Side-chain substitutions in a minibinder against a PemK/MazF toxin

Target, a bacterial PemK/MazF family toxin from a type II toxin-antitoxin system: MYNQREIVLVPFPYSDLTSVKRRPVVILSNNRFNENRKDLVVAAITSKEFTDEYSVIITNNELEYGILPEPSVIKISKLFTIHKSKVVKKFSILNHSSFEEVTKKLRLLFENG

Starting binder, a 69-residue minibinder: MSEPERRIEAILREGQKVIKRIRRGGPSGMPELRRLMEEVMKIARENGLEQSEEVAKYFLDYAEEVLAQ

Folding the sequences together gives this model.
Amino acid sequence: MYNQREIVLVPFPYSDLTSVKRRPVVILSNNRFNENRKDLVVAAITSKEFTDEYSVIITNNELEYGILPEPSVIKISKLFTIHKSKVVKKFSILNHSSFEEVTKKLRLLFENG
Amino acid sequence: MSEPERRIEAILREGQKVIKRIRRGGPSGMPELRRLMEEVMKIARENGLEQSEEVAKYFLDYAEEVLAQ
């Protein structure tokens, strides 16, 4: 079972096809969506250097458990779907206040302007 | 949190410090990071903590990407 706010590792192939790196993503889709489908809607997590107005900064303080290698950002604009079978392992979970910031920035991204 | 999980967390926090040094000073920190992550993986396997084993592998992948920048 995958829940909203969970941070999971997913595979991301290199161009040389000899290795597959694990990348963290945060689950955006709500639990009702997640229960009844094979796909999850997620956003990419990258290093802090790529911060913009559609990013949410995460450090260990923004996680309920788990530890990231360095302070990172959720890139709100880098959202996509992934099949549940591609999830390697659950990594962490984003705390509620940080997820509220994520949802605020999602709404900002999609509003008319 | 169990005692093995606390041990793993402490080692991962040391790993964060090593990764910061790798970002600043390059590959000389990689042997230490590998040792730390191998220790995490050992504890994880001994205690059935598959999630923690994958986290250790991610730390190593992440550090290699830092060096490739």

The site combined target strands bearing Leu9, Lys21 to Pro24 and Val88 to Phe91 with a loop running from Ile67 to Glu70. The binder's first helix lay along that loop, and its third helix met both loop and strands. All structures and binding effects described here were computed, not measured in a laboratory. Each mutant was made from, and compared with, the best design so far, called the working design.

1. V55I enlarged binder Val55, which rested against target Phe91 from the third helix. The model indicated that the interface remained about as strong, and the working design stood. Isoleucine still met Phe91, although the first helix lost contacts with target Ile67 and Glu49. The extra methyl group apparently offered no net benefit.

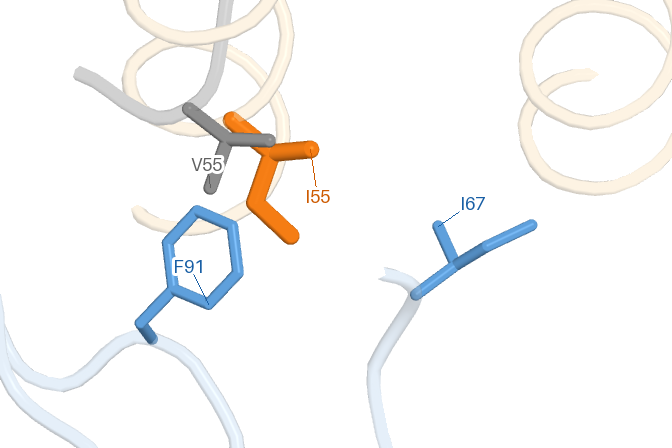
V55I near target Ile67 and Phe91, with the old side chain gray, the new one orange and target residues blue. Here and below, any dashes link polar atoms that lie close in one sampled model; the text goes by what most predictions agree on, which may be fewer bonds.

2. Q16F replaced binder Gln16, a first-helix residue that hydrogen-bonded to target Asn60 and the Leu68 backbone while touching Ile67 and Pro69. The mutant was predicted to perform far worse than the working design and was discarded. It could not be placed reliably on the target. Phenylalanine is bulkier and cannot make the amide's hydrogen bonds, either of which might account for this.

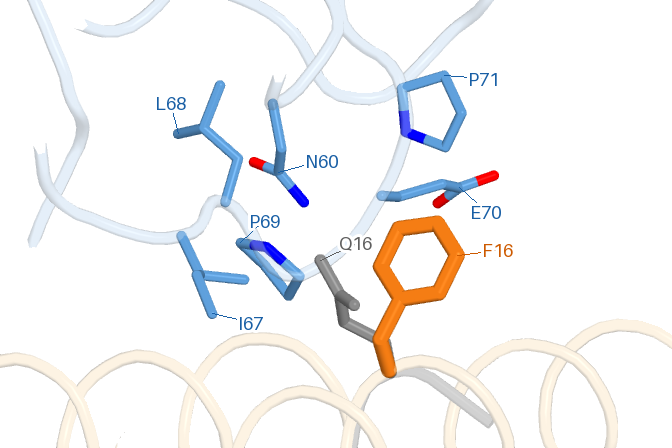
Q16F with target Asn60 and the Ile67 to Pro71 segment.

3. E50D, V55T and Y62T altered the third helix together. Binder Glu50 had formed a salt bridge with target Lys89, Val55 had touched Phe91, and Tyr62 had lain against Pro69 and Glu70, hydrogen-bonding to the latter. The mutant gained predicted affinity and became the working design. Asp50 only grazed Lys89, Thr55 stayed against Phe91, and Thr62 met Pro69 and Glu70 without the hydrogen bond. These contacts did not explain the gain, and no single substitution could be credited.

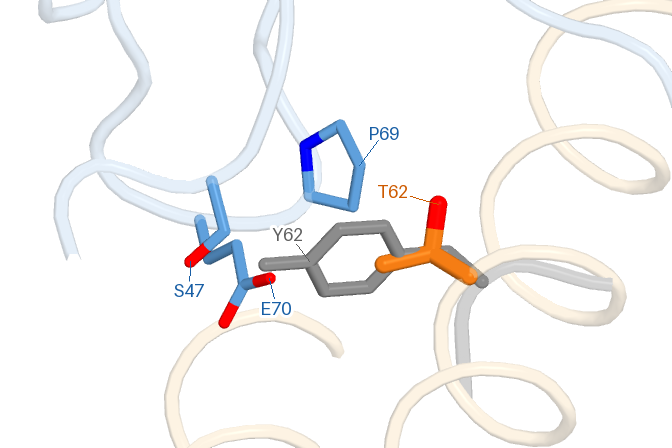
Y62T with target Ser47, Pro69 and Glu70.

4. E54D, F59M and T62N came next. Binder Glu54 had paired with target Arg22 and touched Val88 and Lys89, Phe59 had covered Ile67, Leu68 and Pro69, and Thr62 had met Pro69 and Glu70. The model showed a greatly weakened interface, and the substitutions were dropped. Asp54 kept its salt bridge but lost Val88, and Met59 reached only Pro69. A new hydrogen bond from Asn62 to Glu70 may not have offset the lost nonpolar packing, though the effects could not be separated.

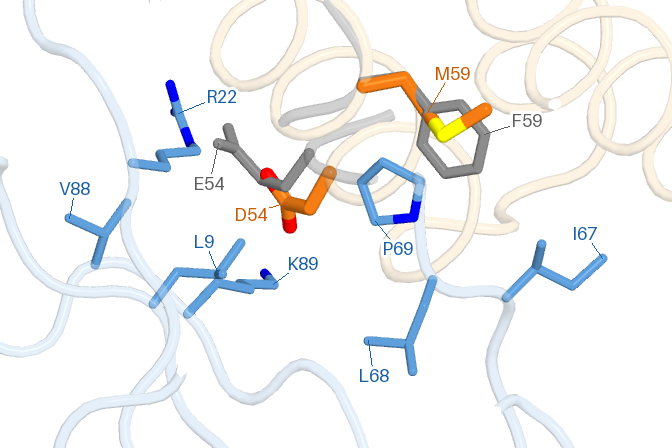
E54D and F59M with target Arg22, Ile67 to Pro69, Val88 and Lys89.

5. I19V trimmed binder Ile19, in the first helix, which at this stage touched only target Pro69. The mutant performed better in the prediction and became the new working design. Valine contacted Glu70 as well as Pro69. Removing a methyl group while keeping a branched, nonpolar side chain may have let the helix sit more comfortably against the loop.

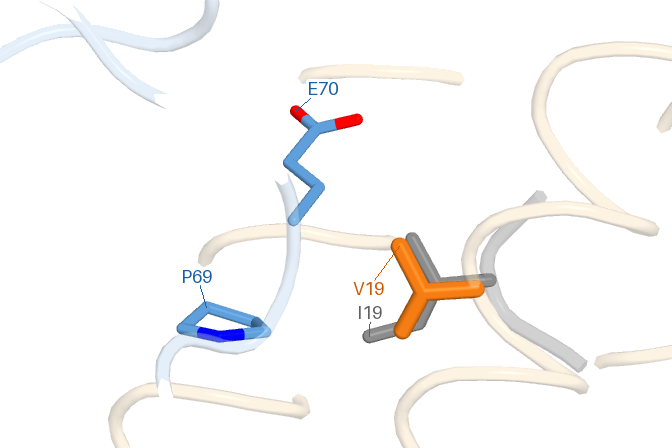
I19V beside target Pro69 and Glu70.

6. F59L exchanged the ring of binder Phe59, which spanned target Ile67, Leu68 and Pro69, for an aliphatic side chain. Predicted affinity fell sharply, and phenylalanine was retained. Leucine reached only Pro69, as methionine had, and binder Glu9 and Val19 also lost loop contacts. Hydrophobicity alone seemed insufficient; the breadth of the ring was probably needed to cover the loop.

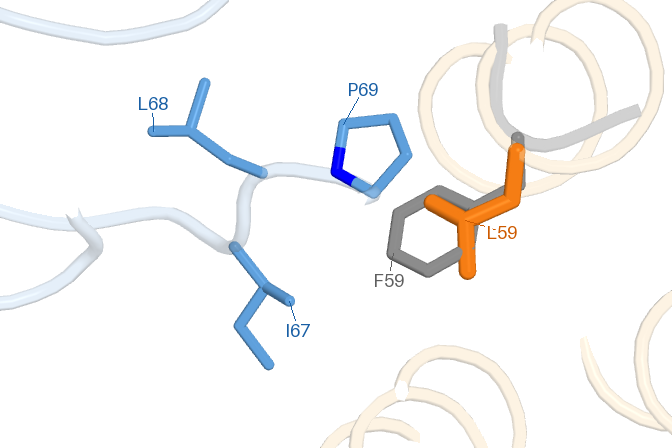
F59L against target Ile67, Leu68 and Pro69.

7. Q51N shortened binder Gln51, which lay along target Lys89, Lys90 and Phe91 and hydrogen-bonded to the Phe91 backbone. The modelled interface weakened, so glutamine stayed. Asparagine touched only Lys89. It carried the same amide, but with one methylene fewer it apparently could not deliver that group to the strand's backbone.

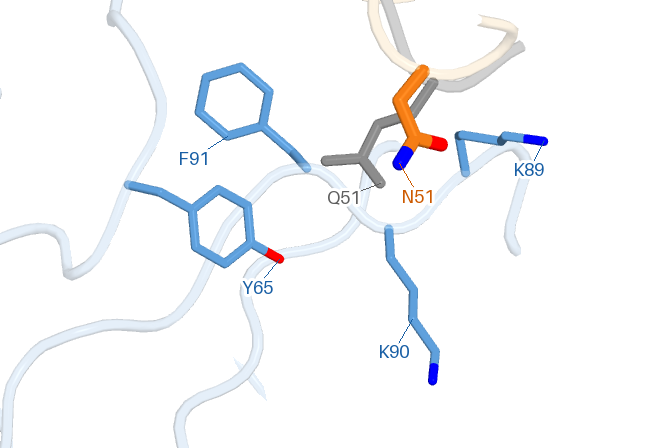
Q51N with target Tyr65, Lys89, Lys90 and Phe91.

8. R13E, R23M and D50E were combined. Binder Arg13 had leaned on target Ile67, binder Arg23 had formed a salt bridge with target Glu70, and binder Asp50 had brushed Lys89. The mutant was predicted to do far worse than the working design and was set aside. No dependable binding arrangement emerged. Removing both arginines and adding an acid near a loop carrying Glu70 may have been electrostatically unfavorable, but no substitution was isolated.

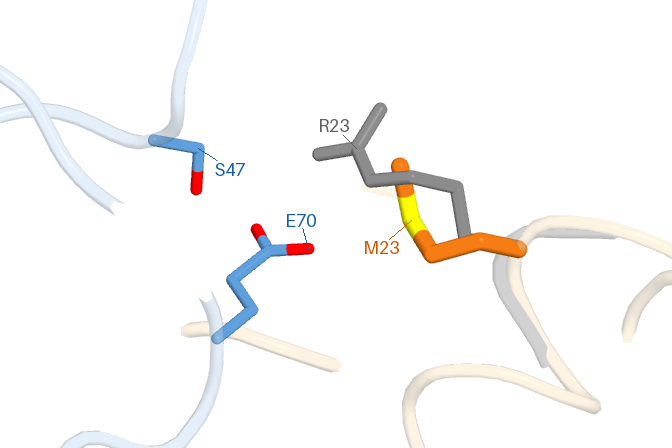
R23M, laid onto the working design's pose, with target Ser47 and Glu70.

9. E9D, T62H and E65D involved both contacting helices. Binder Glu9 had touched target Ile67, Thr62 had met Pro69 and Glu70, and binder Glu65 had lain against target Lys21 and Arg23, forming a salt bridge with the latter. The mutant lost much of its predicted affinity and was not kept. Its position on the target was uncertain, so no contacts were available to assign the loss among the substitutions.

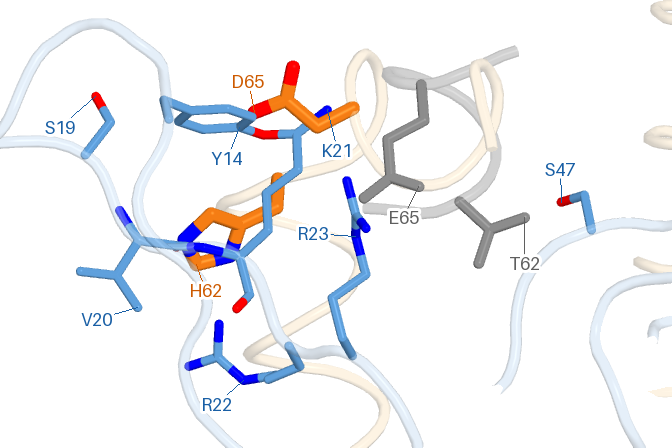
T62H and E65D, laid onto the working design's pose, near target Tyr14, Ser19 to Arg23 and Ser47.

10. E65D alone shortened the binder glutamate that lay against target Lys21 and paired with target Arg23. The model left the interface about as strong, and the working design was unchanged. Aspartate formed salt bridges with both basic residues, suggesting that either acid suited this patch. The preceding loss therefore probably involved E9D, T62H or the combination.

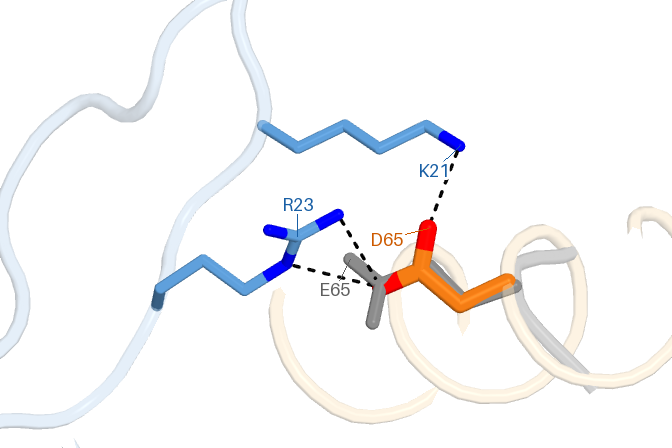
E65D between target Lys21 and Arg23.

11. K57E, E65W and V66H changed the third helix. Binder Lys57 had sat against the like-charged target Arg22, Glu65 had engaged target Lys21 and Arg23, and Val66 had skimmed Glu70. The mutant performed worse in the prediction and was rejected. Glu57 touched Arg22 without forming a salt bridge, and His66 hydrogen-bonded to Glu70, but Trp65 only grazed target Arg23 and Phe50. Binder Gln16 also lost its bond to Asn60. That loss and the missing acid at position 65 plausibly outweighed the new contacts.

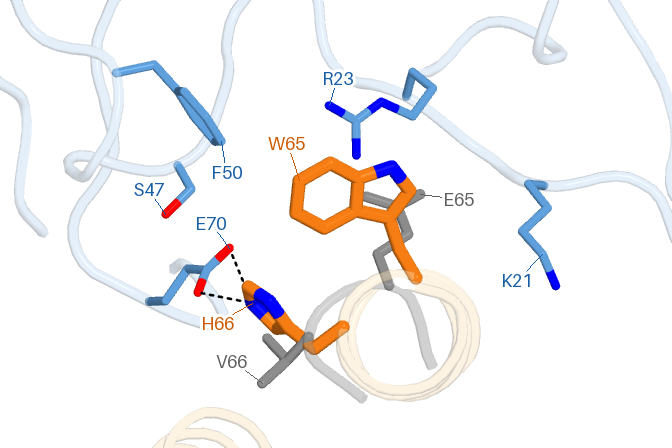
E65W and V66H with target Lys21, Arg23, Ser47, Phe50 and Glu70.

12. E9D, Q51D and D61E were made together. Binder Glu9 had touched target Ile67, Gln51 had bonded to the Phe91 backbone, and Asp61 had contacted Lys21 and engaged both the backbone and the charge of Arg22. Predicted affinity dropped steeply, and the working design stood. Asp9 and Glu61 preserved their predecessors' contacts, whereas Asp51 retained only Lys89. The resemblance to Q51N made position 51 a likely contributor, though E9D had now appeared in two mutants with large losses.

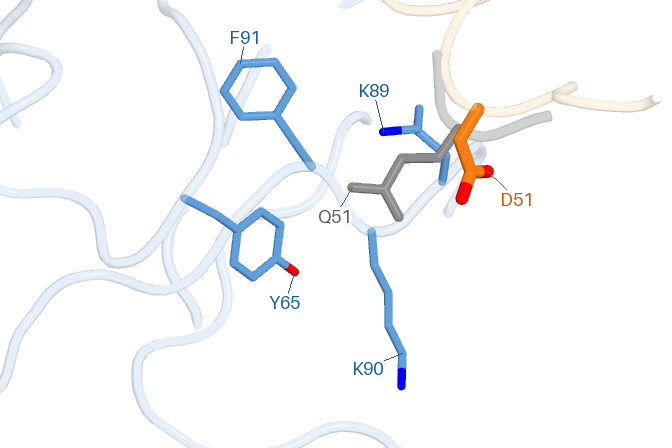
Q51D with target Tyr65, Lys89, Lys90 and Phe91.

13. Q51F, E65D and V66A replaced binder Gln51, which followed the target strand from Lys89 to Phe91, Glu65, which paired with target Arg23, and Val66, which skimmed Glu70. The model indicated a weaker interface, and none was adopted. Phe51 scarcely reached Lys89, Asp65 bridged target Lys21 and Arg23, and Ala66 made no persistent contact. Since E65D alone had been tolerated, loss of the glutamine's hydrogen bond was the likeliest cause, although V66A could have contributed.

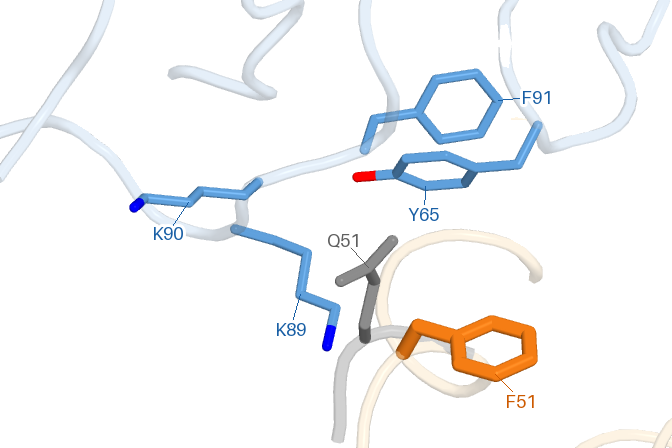
Q51F with target Tyr65, Lys89, Lys90 and Phe91.

14. D50H substituted binder Asp50, which made only glancing contact with target Lys89. The mutant was predicted to perform worse than the working design, so aspartate remained. Histidine made similarly slight contact, and neighboring binder Gln51 lost its hold on Lys90. A small acid may have helped through general attraction to the target's lysines or by keeping Gln51 in place.

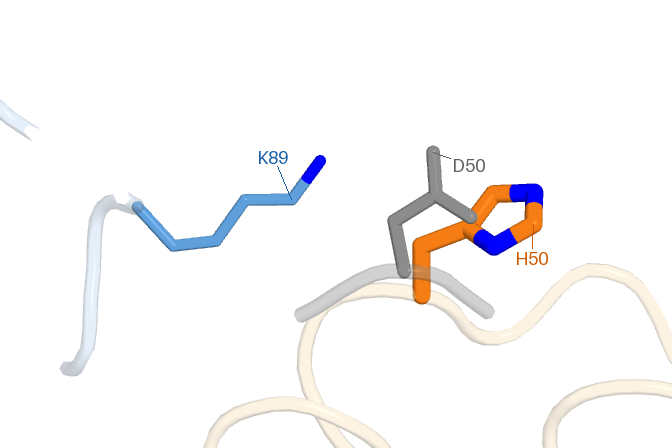
D50H near target Lys89.

15. F59V put a small branched side chain in place of binder Phe59, the residue covering target Ile67 to Pro69. The mutant suffered a large loss of predicted affinity and was discarded. The model could not settle on a bound arrangement. Together with the leucine result, this suggested that smaller aliphatic residues could not fill the ring's space against the loop.

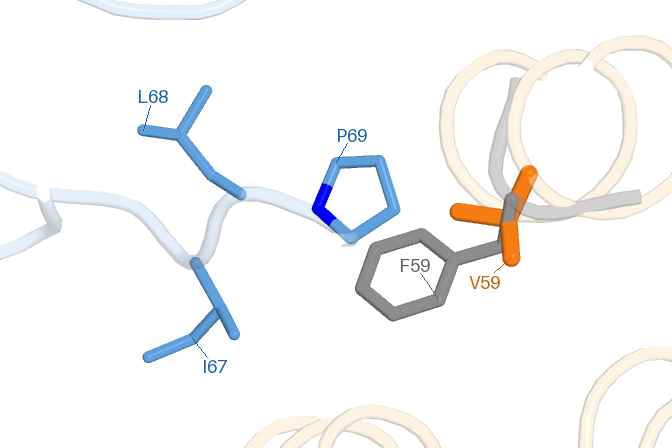
F59V, laid onto the working design's pose, with target Ile67, Leu68 and Pro69.

16. R13V removed the charge of binder Arg13, which leaned on target Ile67 from the first helix. In the model the interface held about level, and arginine was left in place. Valine also touched Ile67, implying that this position supplied nonpolar contact and did not need a positive charge. Whether it could accept a negative one on its own remained untested.

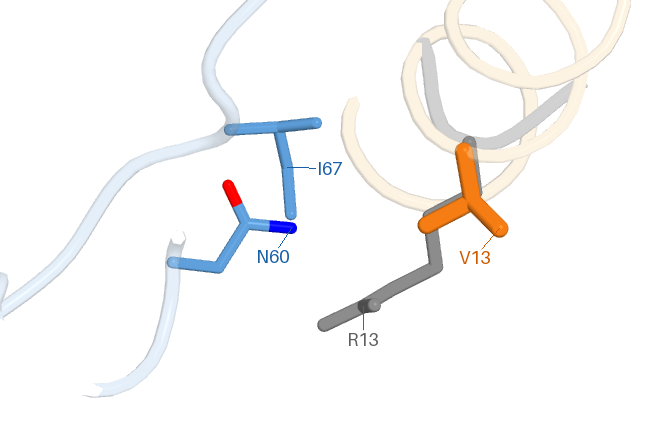
R13V near target Asn60 and Ile67.

17. D50Y introduced a large aromatic side chain where binder Asp50 had brushed target Lys89. The mutant did worse than the working design in the prediction and was not carried forward. Tyrosine found no stable partner, and binder Gln51 lost Lys90 and Phe91, including its backbone hydrogen bond. As with histidine, replacing the acid with a ring seemed to unsettle the neighboring glutamine.

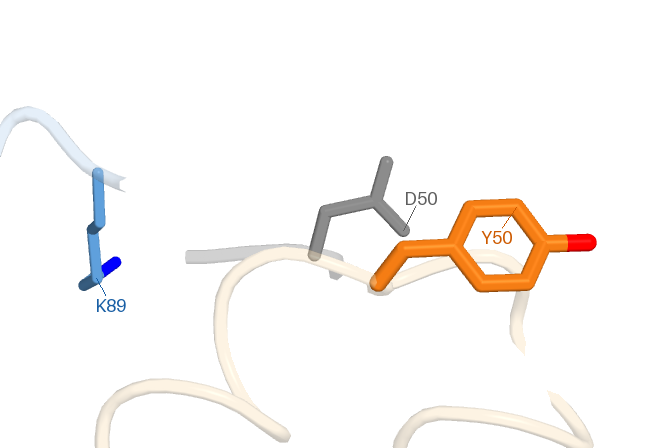
D50Y near target Lys89.

18. V19I, T55M and E65D replaced binder Val19, which met target Pro69 and Glu70, Thr55, which met Phe91, and Glu65, which paired with target Arg23. Predicted affinity was greatly reduced, and the working design was kept. Ile19 lost Glu70, Met55 still touched Phe91, and Asp65 bridged target Lys21 and Arg23 and hydrogen-bonded to Tyr14. Reversing the favorable I19V probably contributed. The long methionine may also have crowded Phe91, but it was never examined alone.

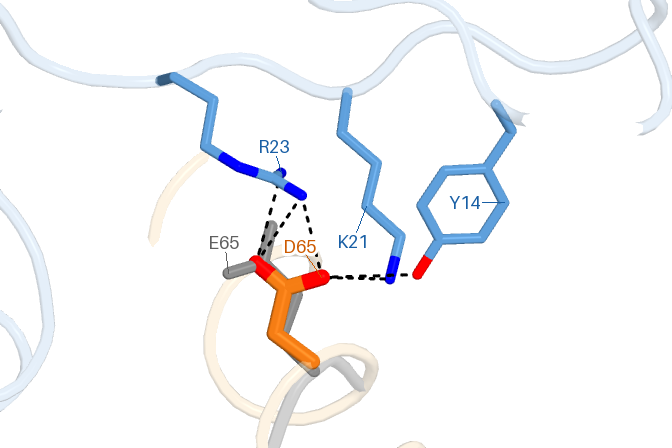
E65D with target Tyr14, Lys21 and Arg23.

19. V66I enlarged binder Val66, which skimmed target Glu70 from near the end of the third helix. The modelled interface was about as strong as before, and valine stayed. Isoleucine remained just as peripheral, while binder Val19 lost Glu70 and binder Glu65 packed less against target Arg23. Added nonpolar bulk apparently had little to gain beside this charged target residue.

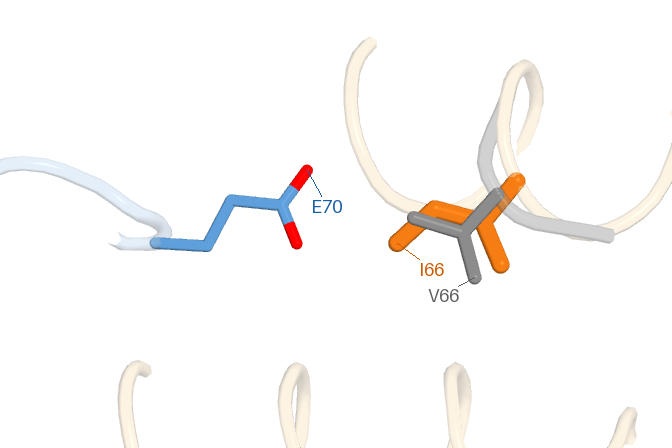
V66I beside target Glu70.

The best design overall was mutant 5, carrying I19V, E50D, V55T and Y62T. It was predicted to bind far better than the starting binder, with a confidently modelled interface.

Final binder: MSEPERRIEAILREGQKVVKRIRRGGPSGMPELRRLMEEVMKIARENGLDQSEETAKYFLDTAEEVLAQ

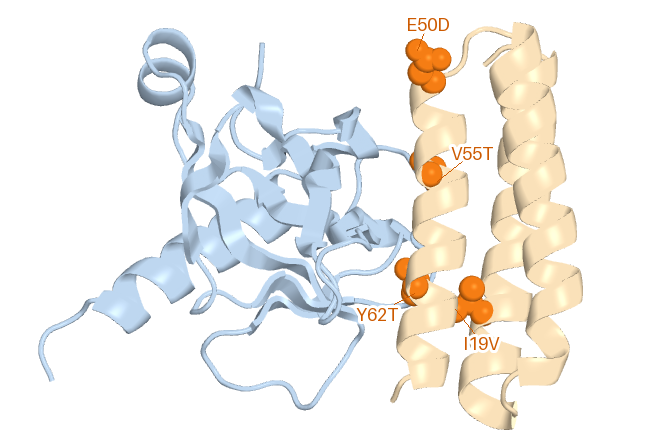
The final complex, with the target pale blue, the binder pale orange and side chains differing from the start shown as orange spheres.

Against the target's Ile67 to Glu70 loop, the predictions favored a broad aromatic ring at binder position 59, a hydrogen-bonding glutamine at 16 and valine over isoleucine at 19. Along the strands, they favored glutamine at binder position 51, long enough to reach the Phe91 backbone, with aspartate beside it at 50. Acidic binder residues at 54, 61 and 65 complemented target Lys21, Arg22 and Arg23, and either acid served at 65. Binder Tyr58, lying against target Leu9, Pro24, Pro69 and Phe91, and binder Arg23, paired with target Glu70, also formed part of the interface, though neither was varied alone. Threonines at binder positions 55 and 62 were supported only as part of a combination, while 13 and 66 tolerated valine and isoleucine, respectively. The predictions argued against aliphatic replacements for binder Phe59, shorter side chains at 51, and rings at 16, 50 and probably 51.